# Minibinder design against a phage-related protein

The target was a phage-related protein with this sequence: MAAKERFTLNSQTIWQPDKDLGYSLETTYTKDSTRSQGGTGHFTPMFTVEQFAYTASNVPVAEVTKILQIIGKGKSFTLHAFSPYYGEWRNALFYVGKGNLSIGVLSEDQKTISSLTFNMQGVKPL

The starting minibinder had this sequence: MNLKYLRMILRQQRKLGVSGVELIALENMVRYAQEQTEKNGLADETAVEIAYYVVEDYKKRFQ

Predicted starting complex, target first:
């Protein structure tokens, strides 16, 4: 029997989260009830993206560094994860927005970080 | 493509008198990309990438 696939970022296997990645569908509404003078139309986009939540405890420093160098540059990256929406493991572009990353404390022996938590938002609407 | 370049294209399209759905789409793409850089701290290229897909999705749903 095949084992569960491992999560990767940019095709690199990362330290696996304490449990599976958390999953949610995020629908964004931009309601603009105010039209500009002159009748210029504005798009009011409503779209849904996937969100994956990563949580890990006592992560080796080198593994935290590896992940941060991928997610911390303000650039999109490819996540390999199981999508409940599509019912399959797939690769898709994600990003980590401002305020969606939290890092715990360095251990006394300086080998681990107590926690690493971040949320990944999908680039392409579903 | 980055946000500065995208704004330059928009300015040039307006100067040439271009109008219609494609101009409105370009205006919304610039607006949304600006919001992404400000709200999420993303690199300009990534913000434009996100804005492109959002605008394309919107256009597709209303064709």
């Amino acid at each position: 029997m095949a084992a569960k696939e491992r999560f990767t970022l940019n095709s690199q296997t990362i330290w696996q989260p304490d449990k599976d990645l958390g999953y949610s569908l995020e629908t964004t509404y931009t309601k603009d009830s105010t039209r500009s003078q002159g009748g210029t139309g504005h798009f009011t986009p409503m779209f849904t993206v996937e969100q994956f939540a990563y949580t890990a405890s006592n992560v080796p420093v080198a593994e935290v560094t590896k992940i941060l160098q991928i997610i911390g540059k303000g650039k999109s990256f490819t996540l390999h994860a199981f999508s409940p929406y599509y019912g399959e493991w797939r690769n898709a572009l994600f990003y980590v927005g401002k305020g969606n990353l939290s890092i715990g404390v360095l251990s006394e022996d300086q080998k681990t970080i107590s926690s690493l938590t971040f949320n990944m938002q999908g680039v392409k609407p579903l | 493509m980055n946000l500065k370049y995208l704004r330059m294209i928009l300015r040039q399209q307006r100067k040439l008198g271009v109008s219609g759905v494609e101009l409105i789409a370009l205006e919304n793409m610039v607006r949304y990309a600006q919001e992404q850089t400000e709200k999420n701290g993303l690199a300009d290229e990534t913000a434009v990438e996100i804005a492109y897909y959002v605008v394309e999705d919107y256009k597709k749903r209303f064709q």

Every structure and binding outcome described here came from computational prediction, not from measurement.

## Where helices 2 and 3 meet the target

The first binder mutant, Asn28Ser/Thr46Val, was predicted to bind about as tightly as the starting design, which remained the incumbent, or best design so far. Asn28 and Thr46 had hydrogen-bonded to the target backbone at Phe43 and Ser76, respectively. Both bonds disappeared, although Val46 still lay against target Lys75 and Ser76. The binder shifted, and new contacts, including a hydrogen bond from its Gln36 to target Tyr95, may have compensated.

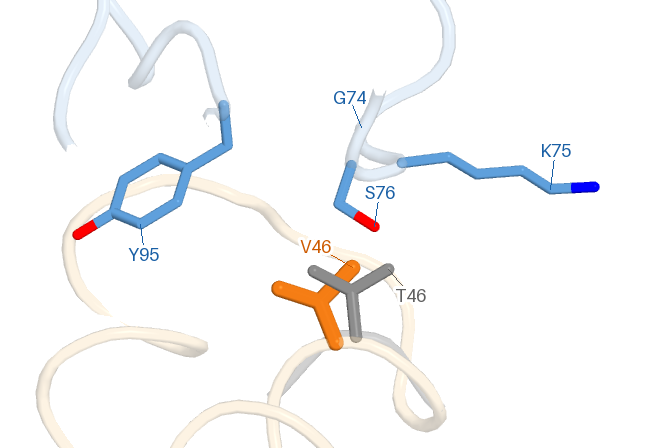
Thr46Val, with the old side chain in gray, the new in orange, and target Gly74, Lys75, Ser76 and Tyr95 in blue. Dashes in these pictures mark polar contacts in a single prediction; a bond that most other predictions lack is treated as absent in the text.

Asn28Leu/Glu49Asn/Tyr53Glu/Arg61Tyr was predicted to bind far more weakly. It replaced side chains that had hydrogen-bonded to target Phe43, Ser76 and Met46, along with the ring resting on target Val123 and Lys124. The mutant could not be placed reliably, and no single replacement could be blamed.

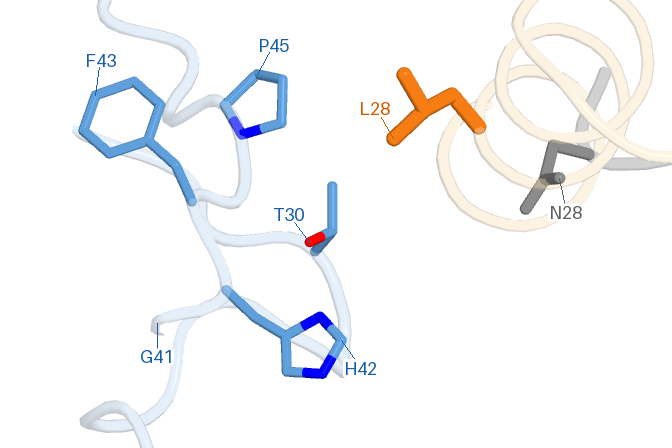
Asn28Leu near target Thr30, His42, Phe43 and Pro45.

With Glu49Met/Arg61Gln, the design was predicted to bind more tightly, and it became the incumbent. Glu49 had hydrogen-bonded to target Ser76 and touched Val123; Met49 settled against target Leu93 and Val123. Gln61 only grazed target Met46, losing the arginine's backbone hydrogen bond. A flexible, nonpolar methionine plausibly suited that hydrophobic patch, though neither replacement was tested alone.

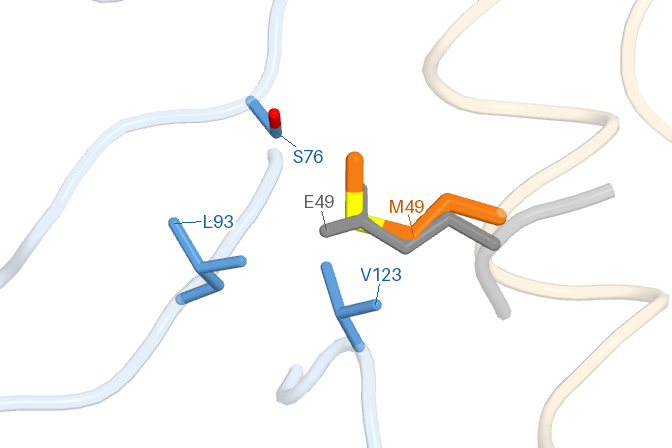
Glu49Met beside target Ser76, Leu93 and Val123.

Arg31Lys/Gly41Tyr/Tyr58Lys/Gln61Asn was predicted to bind more weakly than this new incumbent. The binder lost the salt bridge from Arg31 to target Asp32, as well as the packing of Tyr58 against target Phe43 and Thr44. Its new Tyr41 hydrogen-bonded to target Lys98, apparently too little to offset those losses.

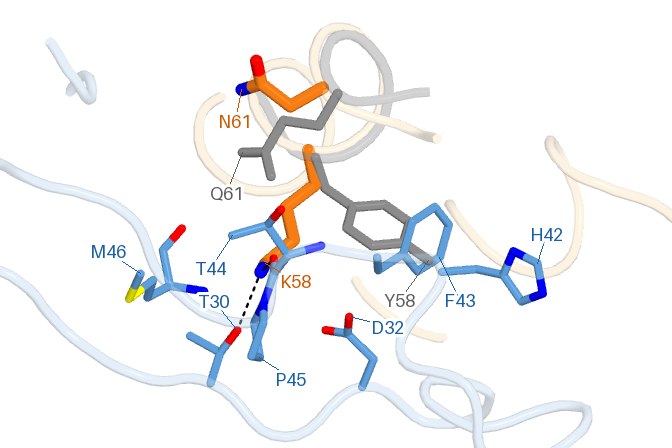
Tyr58Lys/Gln61Asn with target Phe43, Thr44, Pro45 and Met46.

## Helix 2 and the loop that follows it

The mutant Tyr32Arg/Leu42Arg was predicted to bind far more weakly. In the incumbent, Tyr32 had merely brushed target Phe47, while Leu42, in the loop between helices 2 and 3, leaned on target Tyr95. No dependable binding arrangement emerged. Trading the leucine's nonpolar contact for a charged group may have contributed.

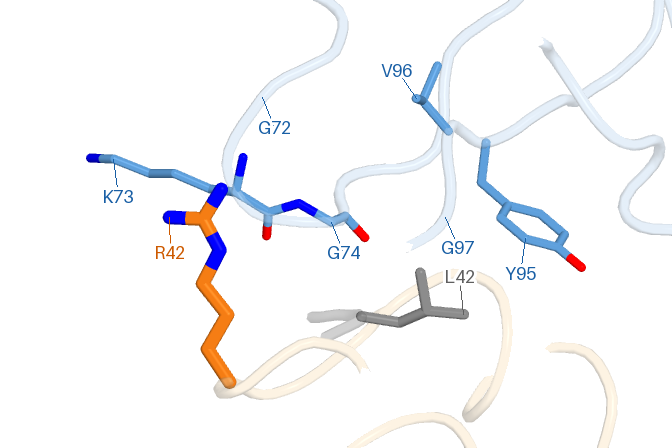
Leu42Arg, overlaid on the incumbent's pose, near target Gly74, Tyr95 and Gly97.

For Asn28Ser/Glu35Ser/Leu42Phe/Tyr53Asn, the prediction was again much weaker binding, with no trustworthy placement. Phenylalanine kept binder position 42 hydrophobic, but its bulk may have fitted poorly beside target Tyr95. The mutant also gave up Asn28, which had touched target Phe43, and the Tyr53 ring, so the cause stayed ambiguous.

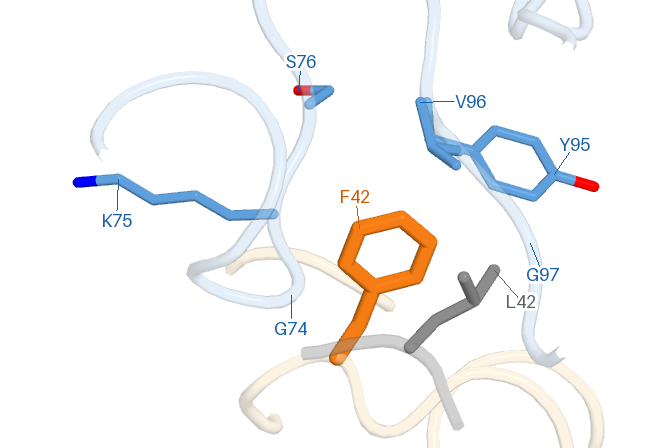
Leu42Phe among target Gly74, Lys75, Ser76 and Tyr95.

Tyr32Leu/Gln36Trp/Lys39Gln/Tyr53Glu was also predicted to bind far more weakly, and its position on the target was uncertain. Of the replaced residues, only Tyr53 in helix 3 had made substantial contact, against target Val123 and Lys124. Losing that broad ring was a reasonable suspect, although the large tryptophan in helix 2 could also have interfered.

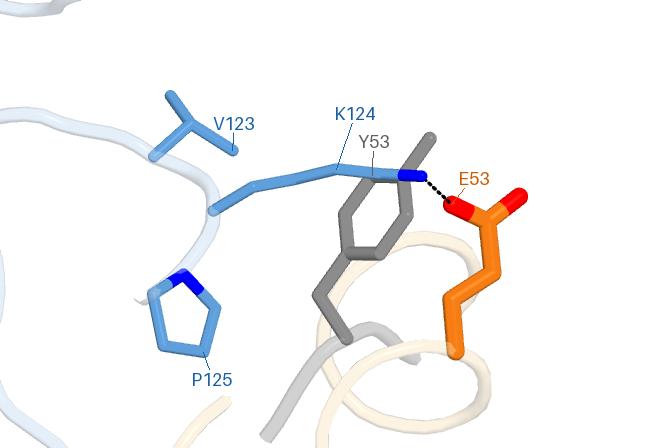
Tyr53Glu opposite target Val123, Lys124 and Pro125.

Asn28Ala/Arg31Glu/Asn40Ser/Phe62His gave a design predicted to bind more weakly. Ala28 still touched target Phe43, and Ser40 kept the hydrogen bond to target Lys98, which used only backbone atoms. Reversing the charge at binder position 31 exchanged a salt bridge with target Asp32 for a hydrogen bond to target His42. That was perhaps a poor trade, since it also put two acidic groups in the same neighborhood.

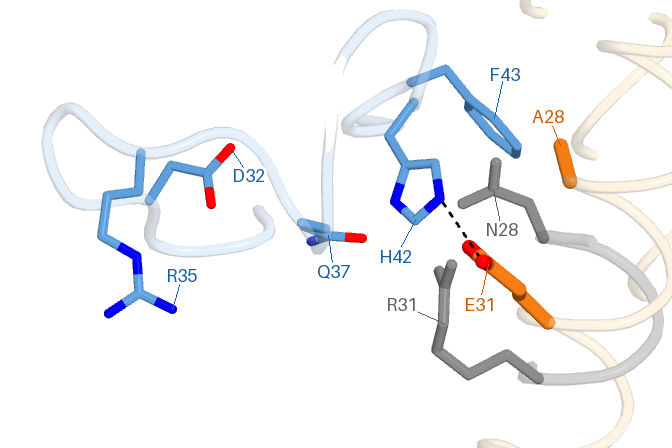
Asn28Ala/Arg31Glu with target Asp32, Arg35, His42 and Phe43.

## Around the target's aromatic residues

The single replacement Asp57Glu left predicted binding essentially unchanged and was not kept. This helix 3 side chain, now a carbon longer, retained target Pro125 and reached target Phe47. Meanwhile, binder Met49 lost contact with target Val123, and binder Tyr58 with target Thr44, so gains and losses may have cancelled.

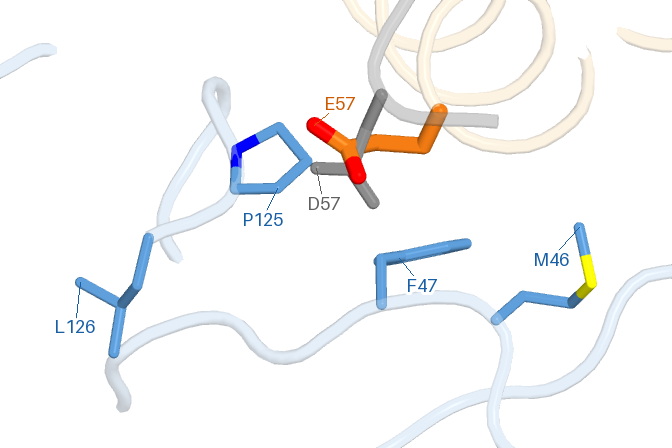
Asp57Glu beside target Met46, Phe47, Pro125 and Leu126.

Leu3Glu/Gln13Met/Ala25Ser/Gln36His was predicted to bind more tightly and took over as the incumbent. None of the original residues had touched the target consistently, and positions 3 and 13 in helix 1 still did not. In helix 2, however, Ser25 met target Phe43 and hydrogen-bonded to its backbone, while His36 lay against target Thr28 and hydrogen-bonded to target Tyr95. A small hydroxyl and a polar ring, each able to pack and bond at once, offered the likeliest explanation, but their effects were not isolated.

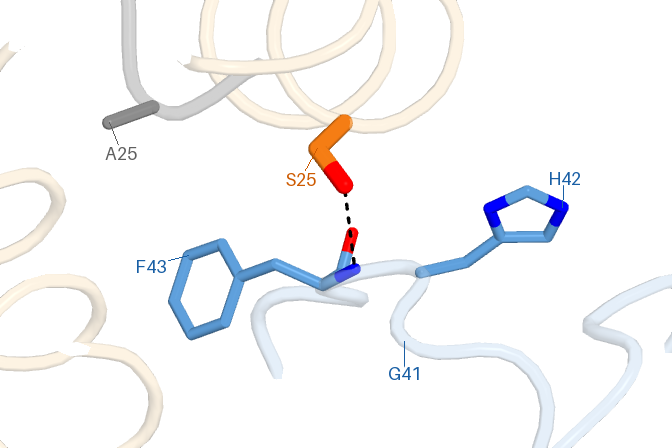
Ala25Ser, with the old binder overlaid on the new pose, near target Gly41, His42 and Phe43.

Against that incumbent, Asn28Ser/Glu35Met/Ala43Leu/Phe62Leu was predicted to bind much more weakly. Binder Asn28 and Glu35 had hydrogen-bonded to the target backbone at Phe43 and Lys31, and neither the shorter serine nor the nonpolar methionine did so. Leu62 lost the phenylalanine's hold on target Gly41, His42 and Phe43. Binder Leu43 added packing against target Gly74 and Lys75, seemingly a small return for those losses.

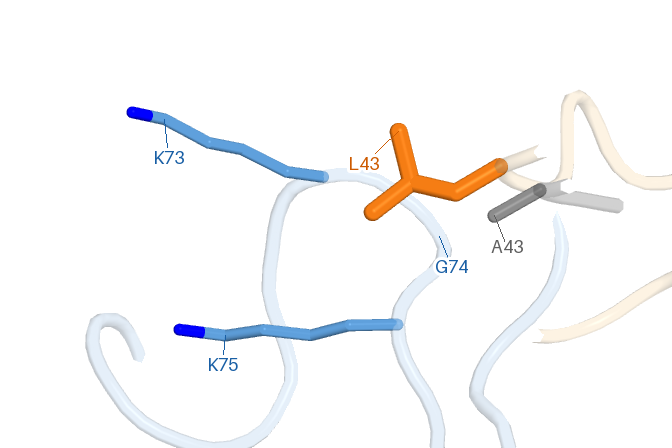
Ala43Leu next to target Lys73, Gly74 and Lys75.

Leu42Glu alone produced a mutant predicted to bind far more weakly, with no credible docked structure. The leucine had rested on target Tyr95, where a carboxylate would probably have to shed water with little compensation. Together with the earlier arginine and phenylalanine mutants, this suggested that the binder's loop needed a nonpolar side chain of about leucine's size and shape.

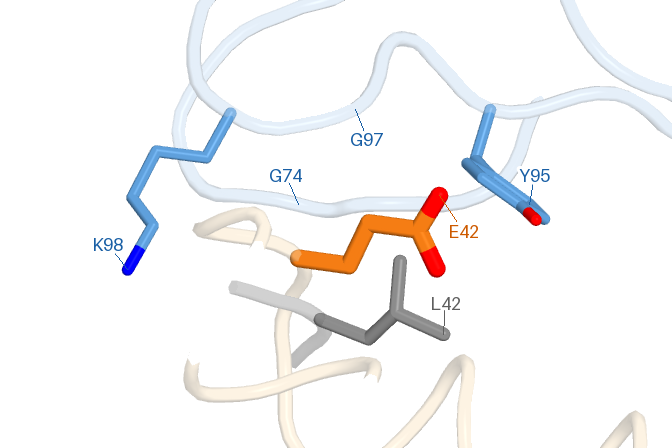
Leu42Glu, overlaid on the incumbent's pose, with target Gly74, Tyr95, Gly97 and Lys98.

Lys39Ile/Phe62Tyr was predicted to bind more weakly. Lys39 had only skimmed target Lys98, but Phe62 had nestled against target Gly41, His42 and Phe43, whereas Tyr62 scarcely reached the last of these. The binder shifted, gaining contacts with target Phe47 but losing the backbone hydrogen bond between its Asn40 and target Lys98. The added hydroxyl may have been hard to accommodate against the target loop.

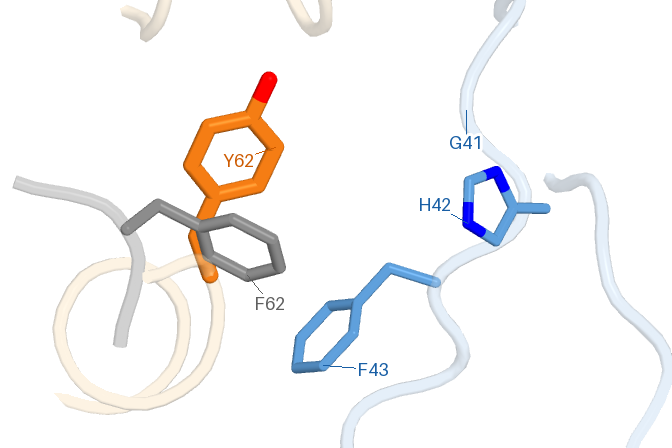
Phe62Tyr alongside target Gly41, His42 and Phe43.

The pair Val54Phe/Tyr58Phe was predicted to make the design bind far more weakly. These helix 3 residues had contacted target Phe47 and Phe43, respectively, and the mutant had no well-defined placement. A large ring in place of valine may have crowded the interface, although loss of the tyrosine hydroxyl could not be ruled out.

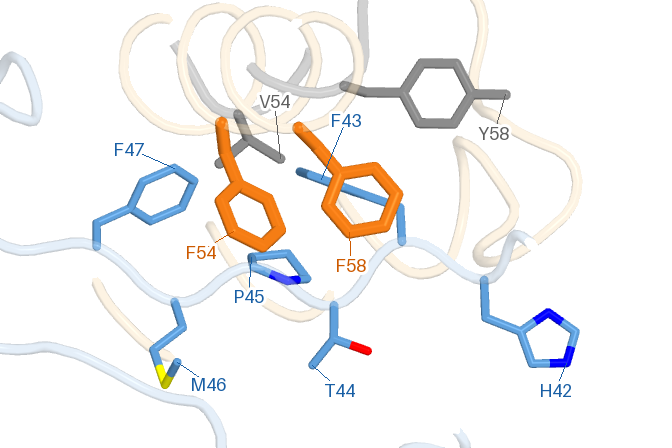
Val54Phe/Tyr58Phe, overlaid on the incumbent's pose, near target Phe43, Pro45 and Phe47.

## Helix 1 and the helices facing the target

Leu10Glu was predicted to bind more tightly and became the incumbent. Neither leucine nor glutamate at this helix 1 position made lasting contact with the target, so the contacts did not explain the gain.

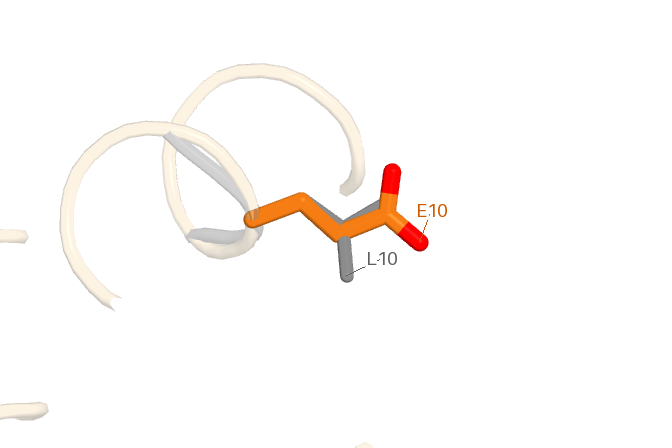
Leu10Glu, with no target residue close enough to be drawn.

Met29Ile/Arg31Ser/Glu35Gln/Tyr58Leu was predicted to bind much more weakly. Binder Met29 and Tyr58 had both pressed against target Phe43, and their shorter, branched replacements no longer did. Gln35 also lost the glutamate's packing against target Thr30. The binder moved, breaking hydrogen bonds from its Glu22 and Ser25 to target His42 and Phe43. A loosened grip on that target loop probably accounted for much of the decline.

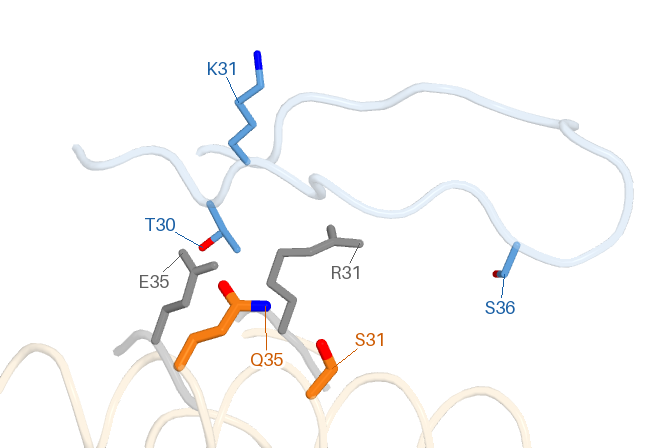
Arg31Ser/Glu35Gln near target Thr30, Lys31 and Ser36.

## The interface as a whole

The best design overall carried Leu3Glu/Leu10Glu/Gln13Met/Ala25Ser/Gln36His/Glu49Met/Arg61Gln. It was predicted to bind far more tightly than the starting design, through a confidently modelled interface.

Its sequence was: MNEKYLRMIERQMRKLGVSGVELISLENMVRYAQEHTEKNGLADETAVMIAYYVVEDYKKQFQ

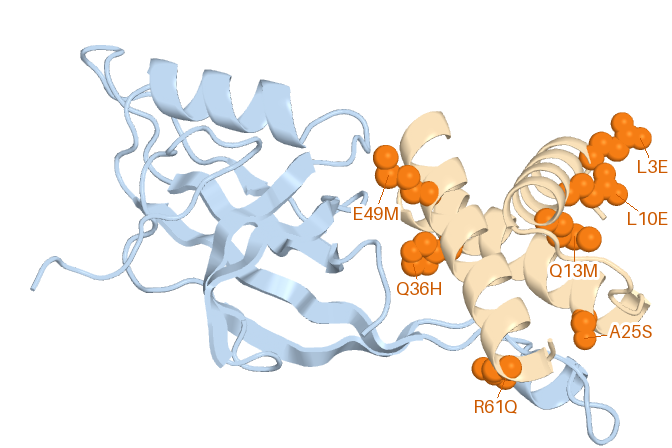
The whole final complex, with the target in pale blue, the binder in pale orange, and side chains that differ from the start as orange spheres.

Along binder helix 2, the predictions favored polar side chains of the right reach: Ser25 and Asn28 bonding to the backbone of target Phe43, and His36 bonding to target Tyr95. Binder Tyr32 spread its ring across the target surface from Thr28 to Pro45 and Phe47. Around the exposed target Phe43, they favored long or aromatic partners, supplied by binder Met29, Tyr58 and Phe62.

At the binder's loop, the clearest preference was for leucine at position 42 against target Tyr95, flanked by backbone hydrogen bonds from binder Asn40 and Ala43 to target Lys98 and Gly74. Along helix 3, the favored designs placed nonpolar Met49 on target Leu93, aromatic Tyr53 over target Val123 to Pro125, and compact Val54 on target Phe47. Binder position 57 accepted either acidic residue, and glutamate was preferred to leucine at position 10, outside the interface.

Most of these preferences were inferred from combined replacements and so remained tentative. The predictions argued against putting a charge at binder position 42, removing the rings at 53 or 58, enlarging position 54, or replacing Phe62. They favored adding hydrogen bonds from helix 2 while keeping the close nonpolar fit around target Phe43, Tyr95 and Val123.